The target is a mammalian protein containing the N-terminal domain of phosphoribosylformylglycinamidine synthase. The site spans several strands, a neighbouring helix and surrounding loops.

Target sequence: MSPVLHFYVCPSGHEGAASGHTLRKLQGKLPELQGVETELCYNVNWTAEALPSAEETKKLMWLFACPLLLDDVARESWLLPGSHDLLLEVGPRLNFSTPTSTNIVSVCHAAGLGSVDRVETTRRYRLSVWL

Starting antibody Fv: VH: DVQLQESGPSLVKPSQTLSLTCSVTGDSVSRFAWSWIRKFPGNRLEYMGYVNIRGKSHYNPSLKSRISITRDTSKNQYYLDLNSVTTEDTATYYCANILLGYWGQGTLVTVSA VL: DIVLTQSPATLSVTPGNSVSLSCRASQSINGYLHWYQQKSHESPRLLIKYSYRRASGIPSRFRGRGRGTRFRLSINSVETEDFGMYFCQQNYGSPITFGGGTKLEIK

This is the structural model for those sequences.
């Protein structure tokens, strides 16, 4: 069974205003909600039995980062929940290929990452009810 | 946009109760937890406590016998009462929602005979 | 109480240069570390929440890093409006605590 690799992106810059809007929208359903934080995750179907080499990992991280930056891609989630936080993950159905996955896979293959079968993105949310 | 404004006396005598009001505009005081924070001379910040969306308050243990934080949802305000003040309570007092980064302008309260 | 230790206490810099400020927690606070700026006669301004995320309206020259007990705030190409006090704050443990601050001043 081929592993699924996760690359977690902490978007730089403009997320503060979007987080405030999201918080107020979600409070309509969850009045106790006091905060929301978000991250993007690239979910990579990797066809080799061996995990990617250090070089292959660097290429994937570079491809998933904004070209201006950055070490804001990690193999561990940026959203480390506390005891009262809830994590939600939203994205396309992982059993279906999307146009975005096809484009990213083509870029990966052009960069020499032939073991990449599929790349899907999800958006992850940490919902905080604790002050 | 949410705005917070502190109001109350700038001078309080020792042993009296320091009472401050925070007026909230741009959102409902019942929607979030709201905090009081103070800054002493010398730039030391102290978190005093908060009132939650159900009106229940939580206090820094260092203050728990002297502090009361309450709210009035009909006025969209919340309040600080600090009993038995001494000169060591001289500070700039802020109302805030620290998770969202909303802070009032702060009000200096001097405790002096 | 979780103690936050900021270093250096004062940092002198010429505008245009880059700086890095440190905050160390007395125990792990995961990523529950936030950075504030406070200029003279102003209220604290939230810069970075949860170690990495810029608050609304904060320029990209401000960047936070760290997890566990060691945290840093970087300011690339310091501008004249950046001078003032910087505080870290944690909300992992109760009570919420602040660092002692770092003063960023013009060299």
């Amino acid at each position: 069974m081929s592993p699924v690799l996760h690359f977690y992106v902490c978007p730089s810059g403009h997320e503060g205003a979007a987080s405030g809007h999201t918080l107020r929208k979600l409070q309509g359903k969850l009045p106790e909600l006091q905060g929301v934080e978000t991250e993007l995750c690239y979910n990579v179907n990797w066809t080799a039995e061996a995990l990617p080499s250090a070089e292959e990992t660097k290429k994937l991280m570079w491809l998933f980062a904004c070209p201006l930056l950055l070490d804001d891609v990690a193999r561990e989630s940026w959203l480390l929940p506390g005891s009262h936080d809830l994590l939600l993950e939203v994205g396309p159905r992982l059993n279906f290929s999307t146009p975005t996955s096809t484009n990213i896979v083509s870029v990966c293959h052009a960069a020499g990452l032939g073991s990449v079968d599929r790349v899907e993105t999800t958006r992850r949310y940490r919902l905080s009810v604790w002050l | 946009d949410v705005q917070l404004q502190e109001s109350g006396p700038s001078l309080v005598k020792p042993s009296q109760t320091l009472s401050l009001t925070c007026s909230v505009t741009g959102d409902s005081v019942s929607r979030f937890a709201w905090s009081w924070i103070r800054k002493f001379p010398g730039n030391r910040l102290e978190y005093m406590g908060y009132v939650n969306i159900r009106g229940k308050s939580h206090y820094n243990p260092s203050l728990k016998s002297r502090i009361s934080i309450t709210r009035d949802t009909s006025k969209n305000q919340y309040y600080l009462d600090l009993n038995s003040v001494t000169t060591e309570d001289t500070a700039t007092y802020y109302c805030a929602n620290i998770l969202l980064g909303y802070w009032g302008q702060g009000t200096l309260v001097t405790v002096s005979a | 109480d979780i103690v936050l230790t900021q270093s250096p206490a004062t940092l002198s810099v010429t505008p245009g240069n880059s700086v890095s400020l440190s905050c160390r927690a007395s125990q792990s606070i995961n990523g529950y570390l936030h950075w504030y700026q406070q200029k003279s006669h102003e209220s604290p301004r939230l810069l970075i929440k949860y170690s990495y995320r810029r608050a609304s309206g904060i320029p990209s020259r401000f960047r936070g890093r760290g997890r566990g007990t060691r945290f840093r705030l970087s300011i690339n190409s310091v501008e004249t409006e950046d001078f003032g006090m910087y505080f870290c704050q944690q909300n992992y443990g109760s009570p919420i605590t602040f660092g002692g601050g770092t003063k960023l001043e013009i060299k």

Binder residues are marked HC (heavy chain) or LC (light chain), and unmarked residues belong to the target. Numbering is sequential along each chain. All structures and mutation effects are computed predictions, not measurements.

## Candidate 1

Carrying HC Tyr50 to Trp, LC Tyr50 to Leu and LC Tyr52 to His, the binder is predicted to attach less firmly than the starting design. In that design, HC Tyr50 rests against Leu131, LC Tyr50 against Glu37 and Arg126, and LC Tyr52 against Cys10 and Trp78. The candidate has no reliable placement, so the loss cannot be traced to one ring.

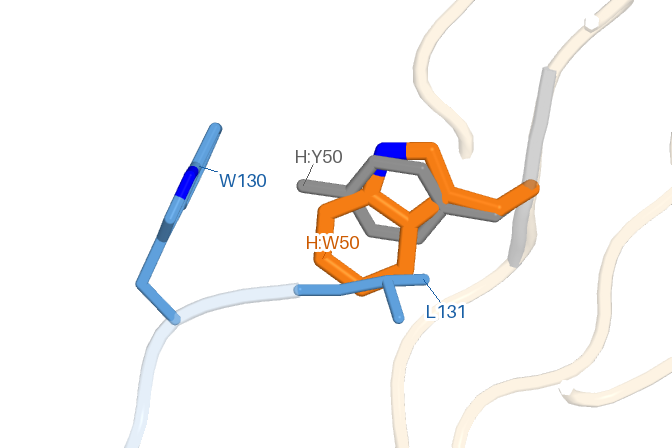
HC Tyr50 to Trp, overlaid on the earlier pose near Trp130 and Leu131, with the old side chain gray, the new one orange and target residues blue. Throughout, dashed lines are the polar contacts of just the one model drawn; the text follows the consensus of the predictions, so the two can differ.

## Candidate 2

In the presence of LC Tyr32 to Gly, predicted binding appears enhanced. This CDR-L1 position gives up its hydrogen bond to Asp85 and makes no lasting contact. Elsewhere, HC Phe32 trades Leu23 for Gln34, while HC Tyr50 gains packing on His84 and a hydrogen bond to the Leu131 backbone. Removing the bulky ring may let the Fv settle differently. This becomes the running best.

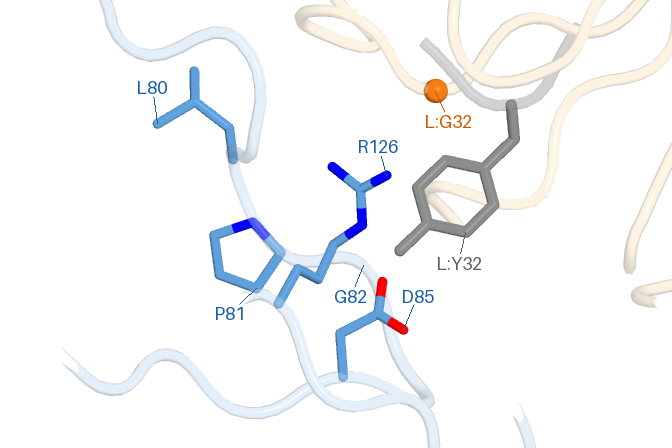
LC Tyr32 to Gly, near Leu80, Pro81, Gly82 and Asp85.

## Candidate 3

For HC Ser35 to Arg, HC Tyr50 to Gln and LC Arg53 to Ser, predicted affinity goes down. HC Arg35 only grazes Trp130. HC Gln50 loses the tyrosine's packing on His84 and Trp130 and its bond to Leu131, and LC Ser53 reduces a salt bridge with Glu37 to a hydrogen bond. Either loss could matter.

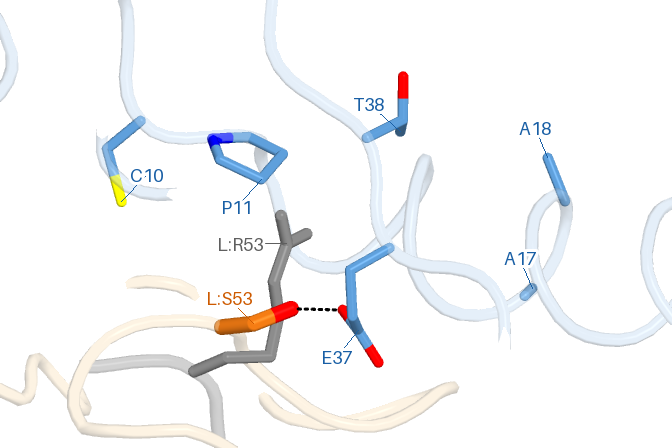
LC Arg53 to Ser, near Cys10, Glu37 and Thr38.

## Candidate 4

For binding to the target, HC Phe32 to Gln, HC Ala33 to Pro and HC Arg54 to Asn are together predicted to be very harmful. No dependable pose emerges. In the running best, HC Phe32 packs against Gln34, HC Ala33 bonds to it through the backbone, and HC Arg54 pairs with Glu32. Proline lacks a backbone NH and asparagine lacks a charge, so both polar links are plausibly at risk.

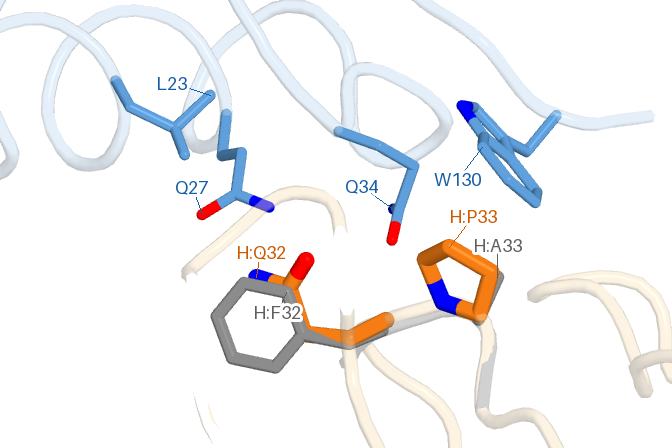
HC Ala33 to Pro and HC Phe32 to Gln, overlaid on the earlier pose near Gln27, Gln34 and Trp130.

## Candidate 5

With HC Ile98 to Val, HC Gly101 to Glu, LC Ser94 to Ile and LC Pro95 to Leu, the binder is predicted to grip much better. HC Val98 keeps Trp130 and adds Gln34, while HC 101 and LC 95 make no steady contact before or after. LC 94, previously unengaged, now forms backbone hydrogen bonds with Ser83 and His84. LC Gly93 also bonds to His84, LC Asn91 meets Trp130, and LC Tyr50 bonds to Ser128.

Replacing proline may free CDR-L3 to lie along the target loop, though no mutation is isolated here. All four carry forward in the running best.

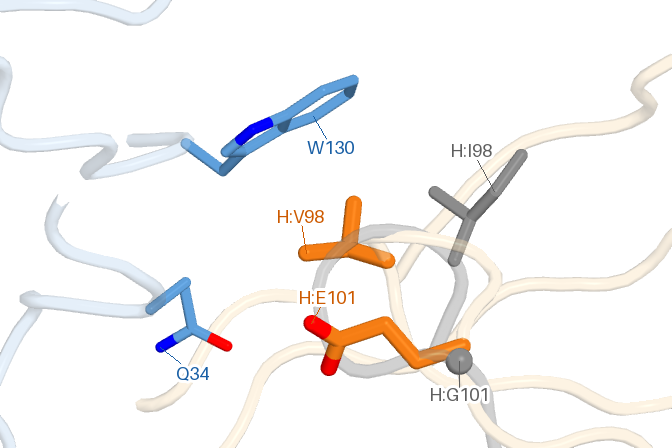
HC Ile98 to Val and HC Gly101 to Glu, with Gln34 and Trp130.

## Candidate 6

Binding under HC Phe32 to Leu, LC Asn30 to Gly and LC Gly31 to Asp is predicted to improve. LC Asp31 turns an unengaged position into one that packs against Leu80, hydrogen-bonds to its backbone and forms a salt bridge with Arg126. A short acidic side chain seems well suited to reaching both. HC Leu32 and LC Gly30 only brush Gln34 and Leu80, respectively, where their predecessors packed. This becomes the running best.

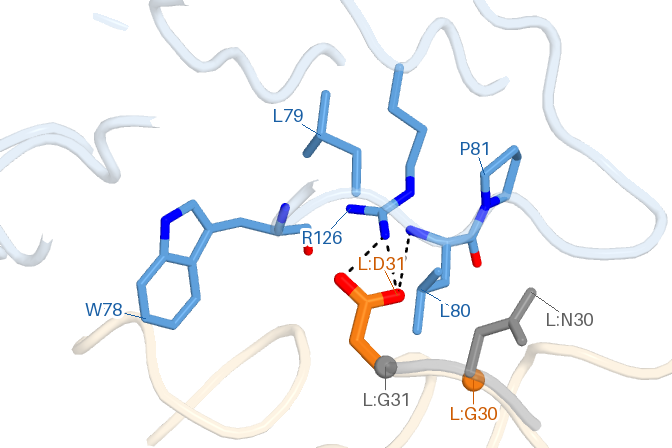
LC Gly31 to Asp and LC Asn30 to Gly, near Leu80 and Arg126.

## Candidate 7

Carrying LC Asp31 to Tyr, the binder is expected to attach less firmly. The ring lies against Trp78 and Leu80, but the Arg126 salt bridge and the Leu80 hydrogen bond disappear. Extra packing apparently cannot replace them.

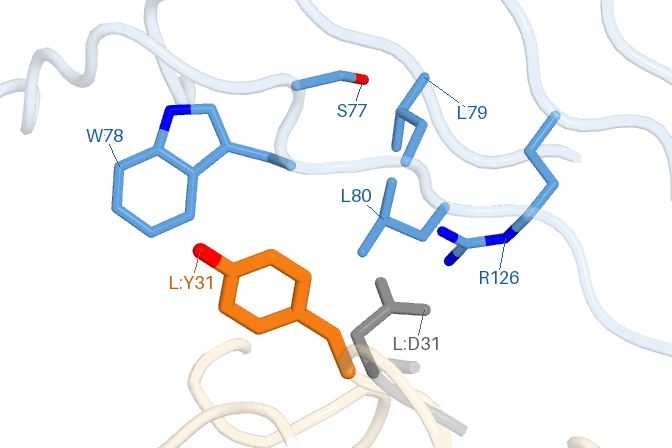
LC Asp31 to Tyr, near Trp78, Leu80 and Arg126.

## Candidate 8

In the presence of HC Val98 to Ile, modelled binding appears unaffected. Both branched hydrophobic residues contact Gln34 and Trp130, although HC Leu99 now loses Trp130. This reversion suggests that the gain in candidate 5 comes mainly from its other mutations. The running best keeps valine.

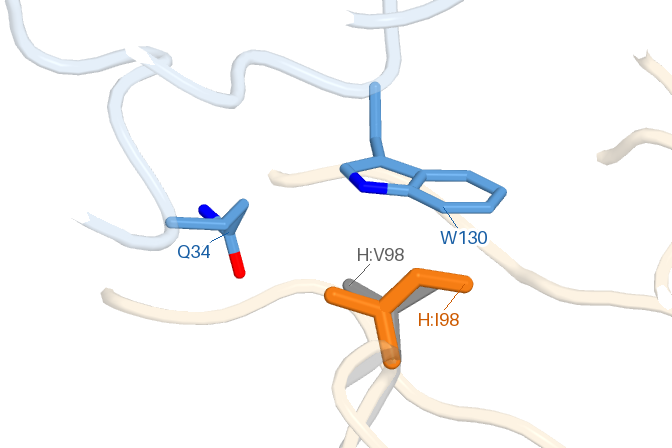
HC Val98 to Ile, beside Gln34 and Trp130.

## Candidate 9

For HC Leu99 to Ala, LC Gly30 to Thr, LC Asp31 to Gly and LC Ile94 to Pro, predicted affinity drops. HC Ala99 no longer reaches Gln34 or Trp130, and LC Gly31 loses Leu80 and Arg126. LC Thr30 packs against Leu80, and LC Pro94 meets Ser83 while keeping the His84 backbone bond, but these evidently do not compensate.

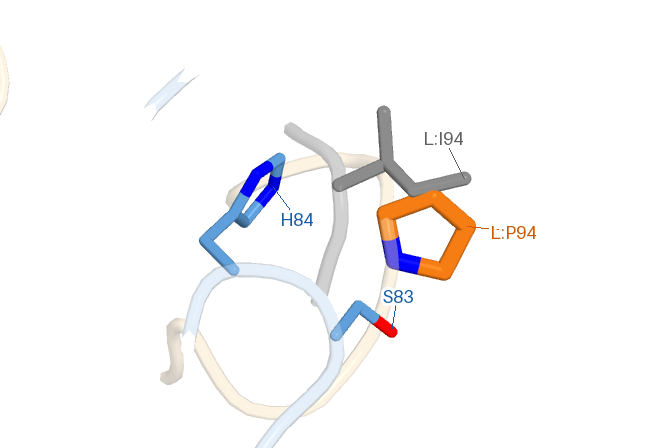
LC Ile94 to Pro, beside Ser83 and His84.

## Candidate 10

For binding to the target, HC Leu32 to Phe, HC Tyr50 to Gly, LC Asp31 to Pro and LC Arg53 to Gly are computed to be harmful as a set. HC 32 stays marginal, and LC Pro31 retains only packing on Leu80. HC Gly50 lets go of Trp130 and Leu131, and LC Gly53 of Glu37 and Thr38. With two salt bridges and an aromatic contact gone, the cost may be shared.

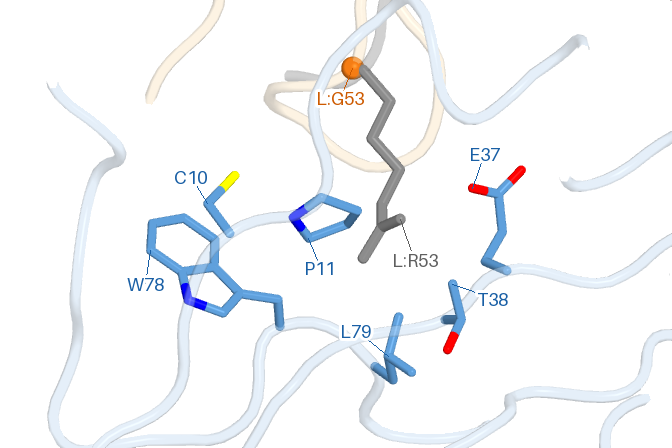
LC Arg53 to Gly, near Cys10, Glu37, Thr38 and Trp78.

## Candidate 11

With LC Tyr92 to Trp, the binder is predicted to grip about the same. The larger ring loses Pro81 but keeps Gly82, and the backbone hydrogen bonds with Ser83 persist. These do not require a particular side chain, which may explain the tolerance. Tyrosine stays in the running best.

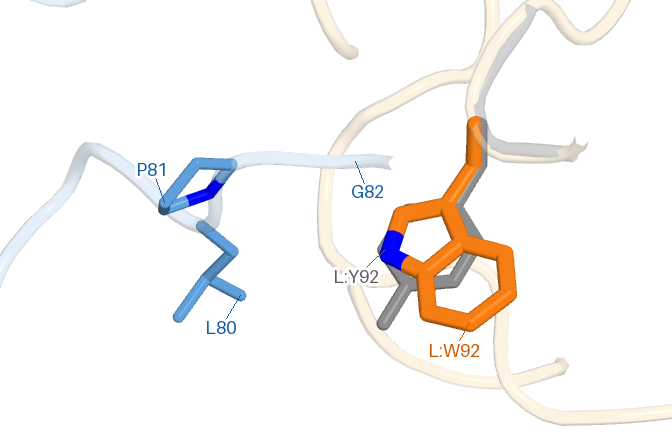
LC Tyr92 to Trp, near Leu80, Pro81 and Gly82.

## Candidate 12

Binding under HC Leu32 to Arg, LC Asp31 to Gly, LC Asn91 to Asp and LC Ile94 to Asp is predicted to be impaired. HC Arg32 only skims Gln34, LC Asp91 still meets Trp130, and LC Asp94 makes backbone bonds with Ser83 as well as His84. The clearest loss is at LC 31, which releases Leu80 and Arg126, though the other mutations may contribute.

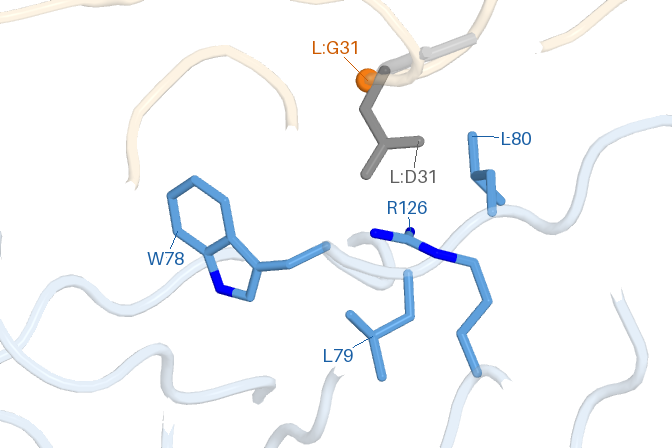
LC Asp31 to Gly, near Trp78, Leu80 and Arg126.

## Candidate 13

Carrying LC Asp31 to Gly alone, the binder is predicted to attach less firmly. The position loses Leu80 and Arg126, and nearby LC Tyr52 loses its bond to the Trp78 backbone. New contacts between LC Ile94 and Ser83 do not make up for this. The result supports a real contribution from the aspartate in the modelled gain of candidate 6.

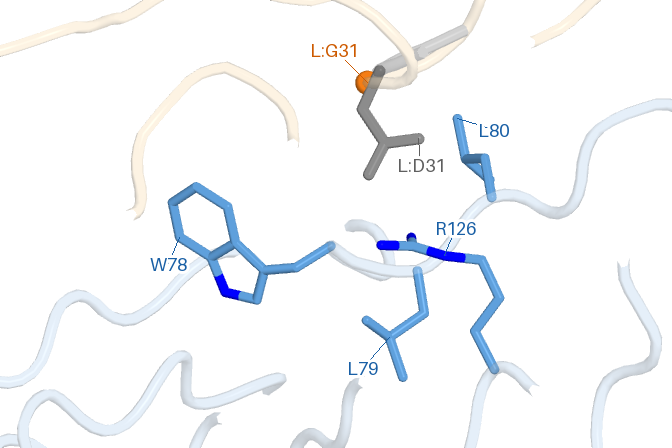
LC Asp31 to Gly, with Leu79, Leu80 and Arg126.

## Candidate 14

In the presence of LC Tyr50 to Gln, LC Arg53 to Ala, LC Arg54 to Tyr and LC Ser56 to Leu, predicted binding appears diminished. LC Gln50 still packs against Glu37 and Arg126, but its hydrogen bond moves from Ser128 to Arg126. LC Ala53 gives up the Glu37 salt bridge and the Thr38 backbone bond, a plausible source of the decline. The other two CDR-L2 positions have little or no contact either way.

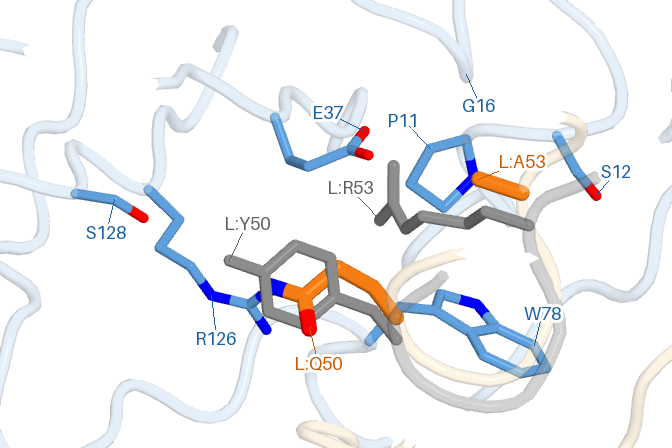
LC Arg53 to Ala and LC Tyr50 to Gln, near Glu37, Arg126 and Ser128.

## Candidate 15

For HC Ala33 to Phe, HC Ile53 to Thr, HC Leu99 to Gln and LC Tyr92 to Glu, predicted affinity falls sharply. The complex cannot be placed with confidence. In the running best, these positions contact Gln34, Pro31 and Glu32, Gln34 and Trp130, and Pro81 through Ser83, respectively. Crowding at HC 33 and added polarity at three packing positions are possible causes.

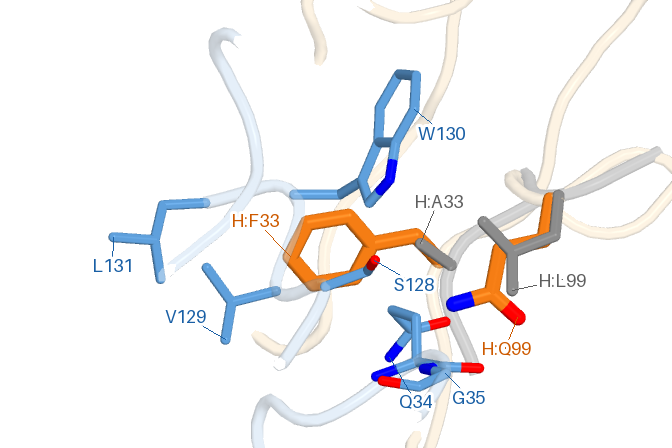
HC Leu99 to Gln and HC Ala33 to Phe, overlaid on the earlier pose near Gln34 and Trp130.

## Candidate 16

For binding to the target, HC Leu32 to Phe, HC Leu99 to Phe, LC Tyr52 to Leu and LC Tyr92 to Phe are together predicted to be detrimental. HC 32 remains peripheral, and LC Phe92 keeps the tyrosine's contacts. HC Phe99 holds Gln34 but trades Trp130 for Gly35 and Ser128. LC Leu52 still touches Trp78, but loses Cys10 and the bond to the Trp78 backbone. These last two changes seem the likelier causes.

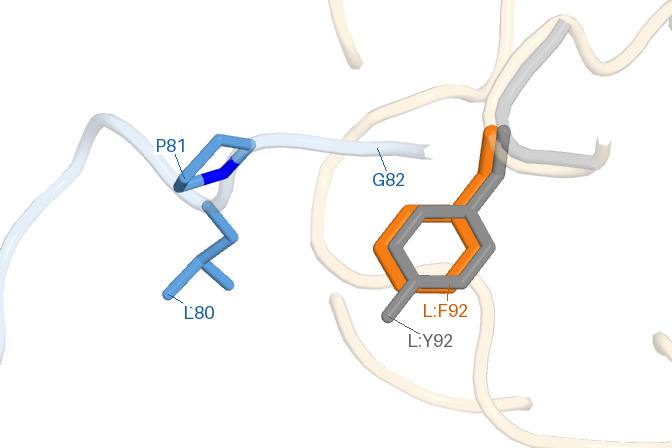
LC Tyr92 to Phe, near Leu80, Pro81 and Gly82.

## What the predictions favor

Candidate 6 is the best overall, with a confidently modelled interface and much better predicted binding than the start. It combines the mutations of candidates 2, 5 and 6.

Final sequence: VH: DVQLQESGPSLVKPSQTLSLTCSVTGDSVSRLAWSWIRKFPGNRLEYMGYVNIRGKSHYNPSLKSRISITRDTSKNQYYLDLNSVTTEDTATYYCANVLLEYWGQGTLVTVSA VL: DIVLTQSPATLSVTPGNSVSLSCRASQSIGDGLHWYQQKSHESPRLLIKYSYRRASGIPSRFRGRGRGTRFRLSINSVETEDFGMYFCQQNYGILITFGGGTKLEIK

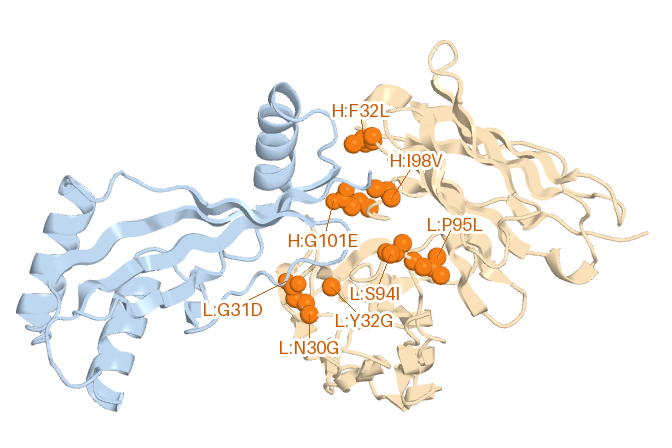
The final complex, with the target pale blue, the binder pale orange and side chains that differ from the start as orange spheres.

The predictions favor aspartate at LC 31, facing Arg126 and the Leu80 backbone, and glycine over tyrosine at LC 32. These preferences have support from single mutations. CDR-L3 follows Ser83 and His84 through backbone bonds, with tyrosine or tryptophan acceptable at LC 92. Against Gln34 and Trp130, valine or isoleucine serves at HC 98.

Evidence from combined mutations is less direct. It favors keeping leucine at HC 99, a small residue with a backbone NH at HC 33, and tyrosines at HC 50, LC 50 and LC 52. It also favors arginines at LC 53 and HC 54, opposite Glu37 and Glu32. The changes to avoid are those that remove these salt bridges, strip side chains from the Trp130 and Leu131 patch, or crowd Gln34.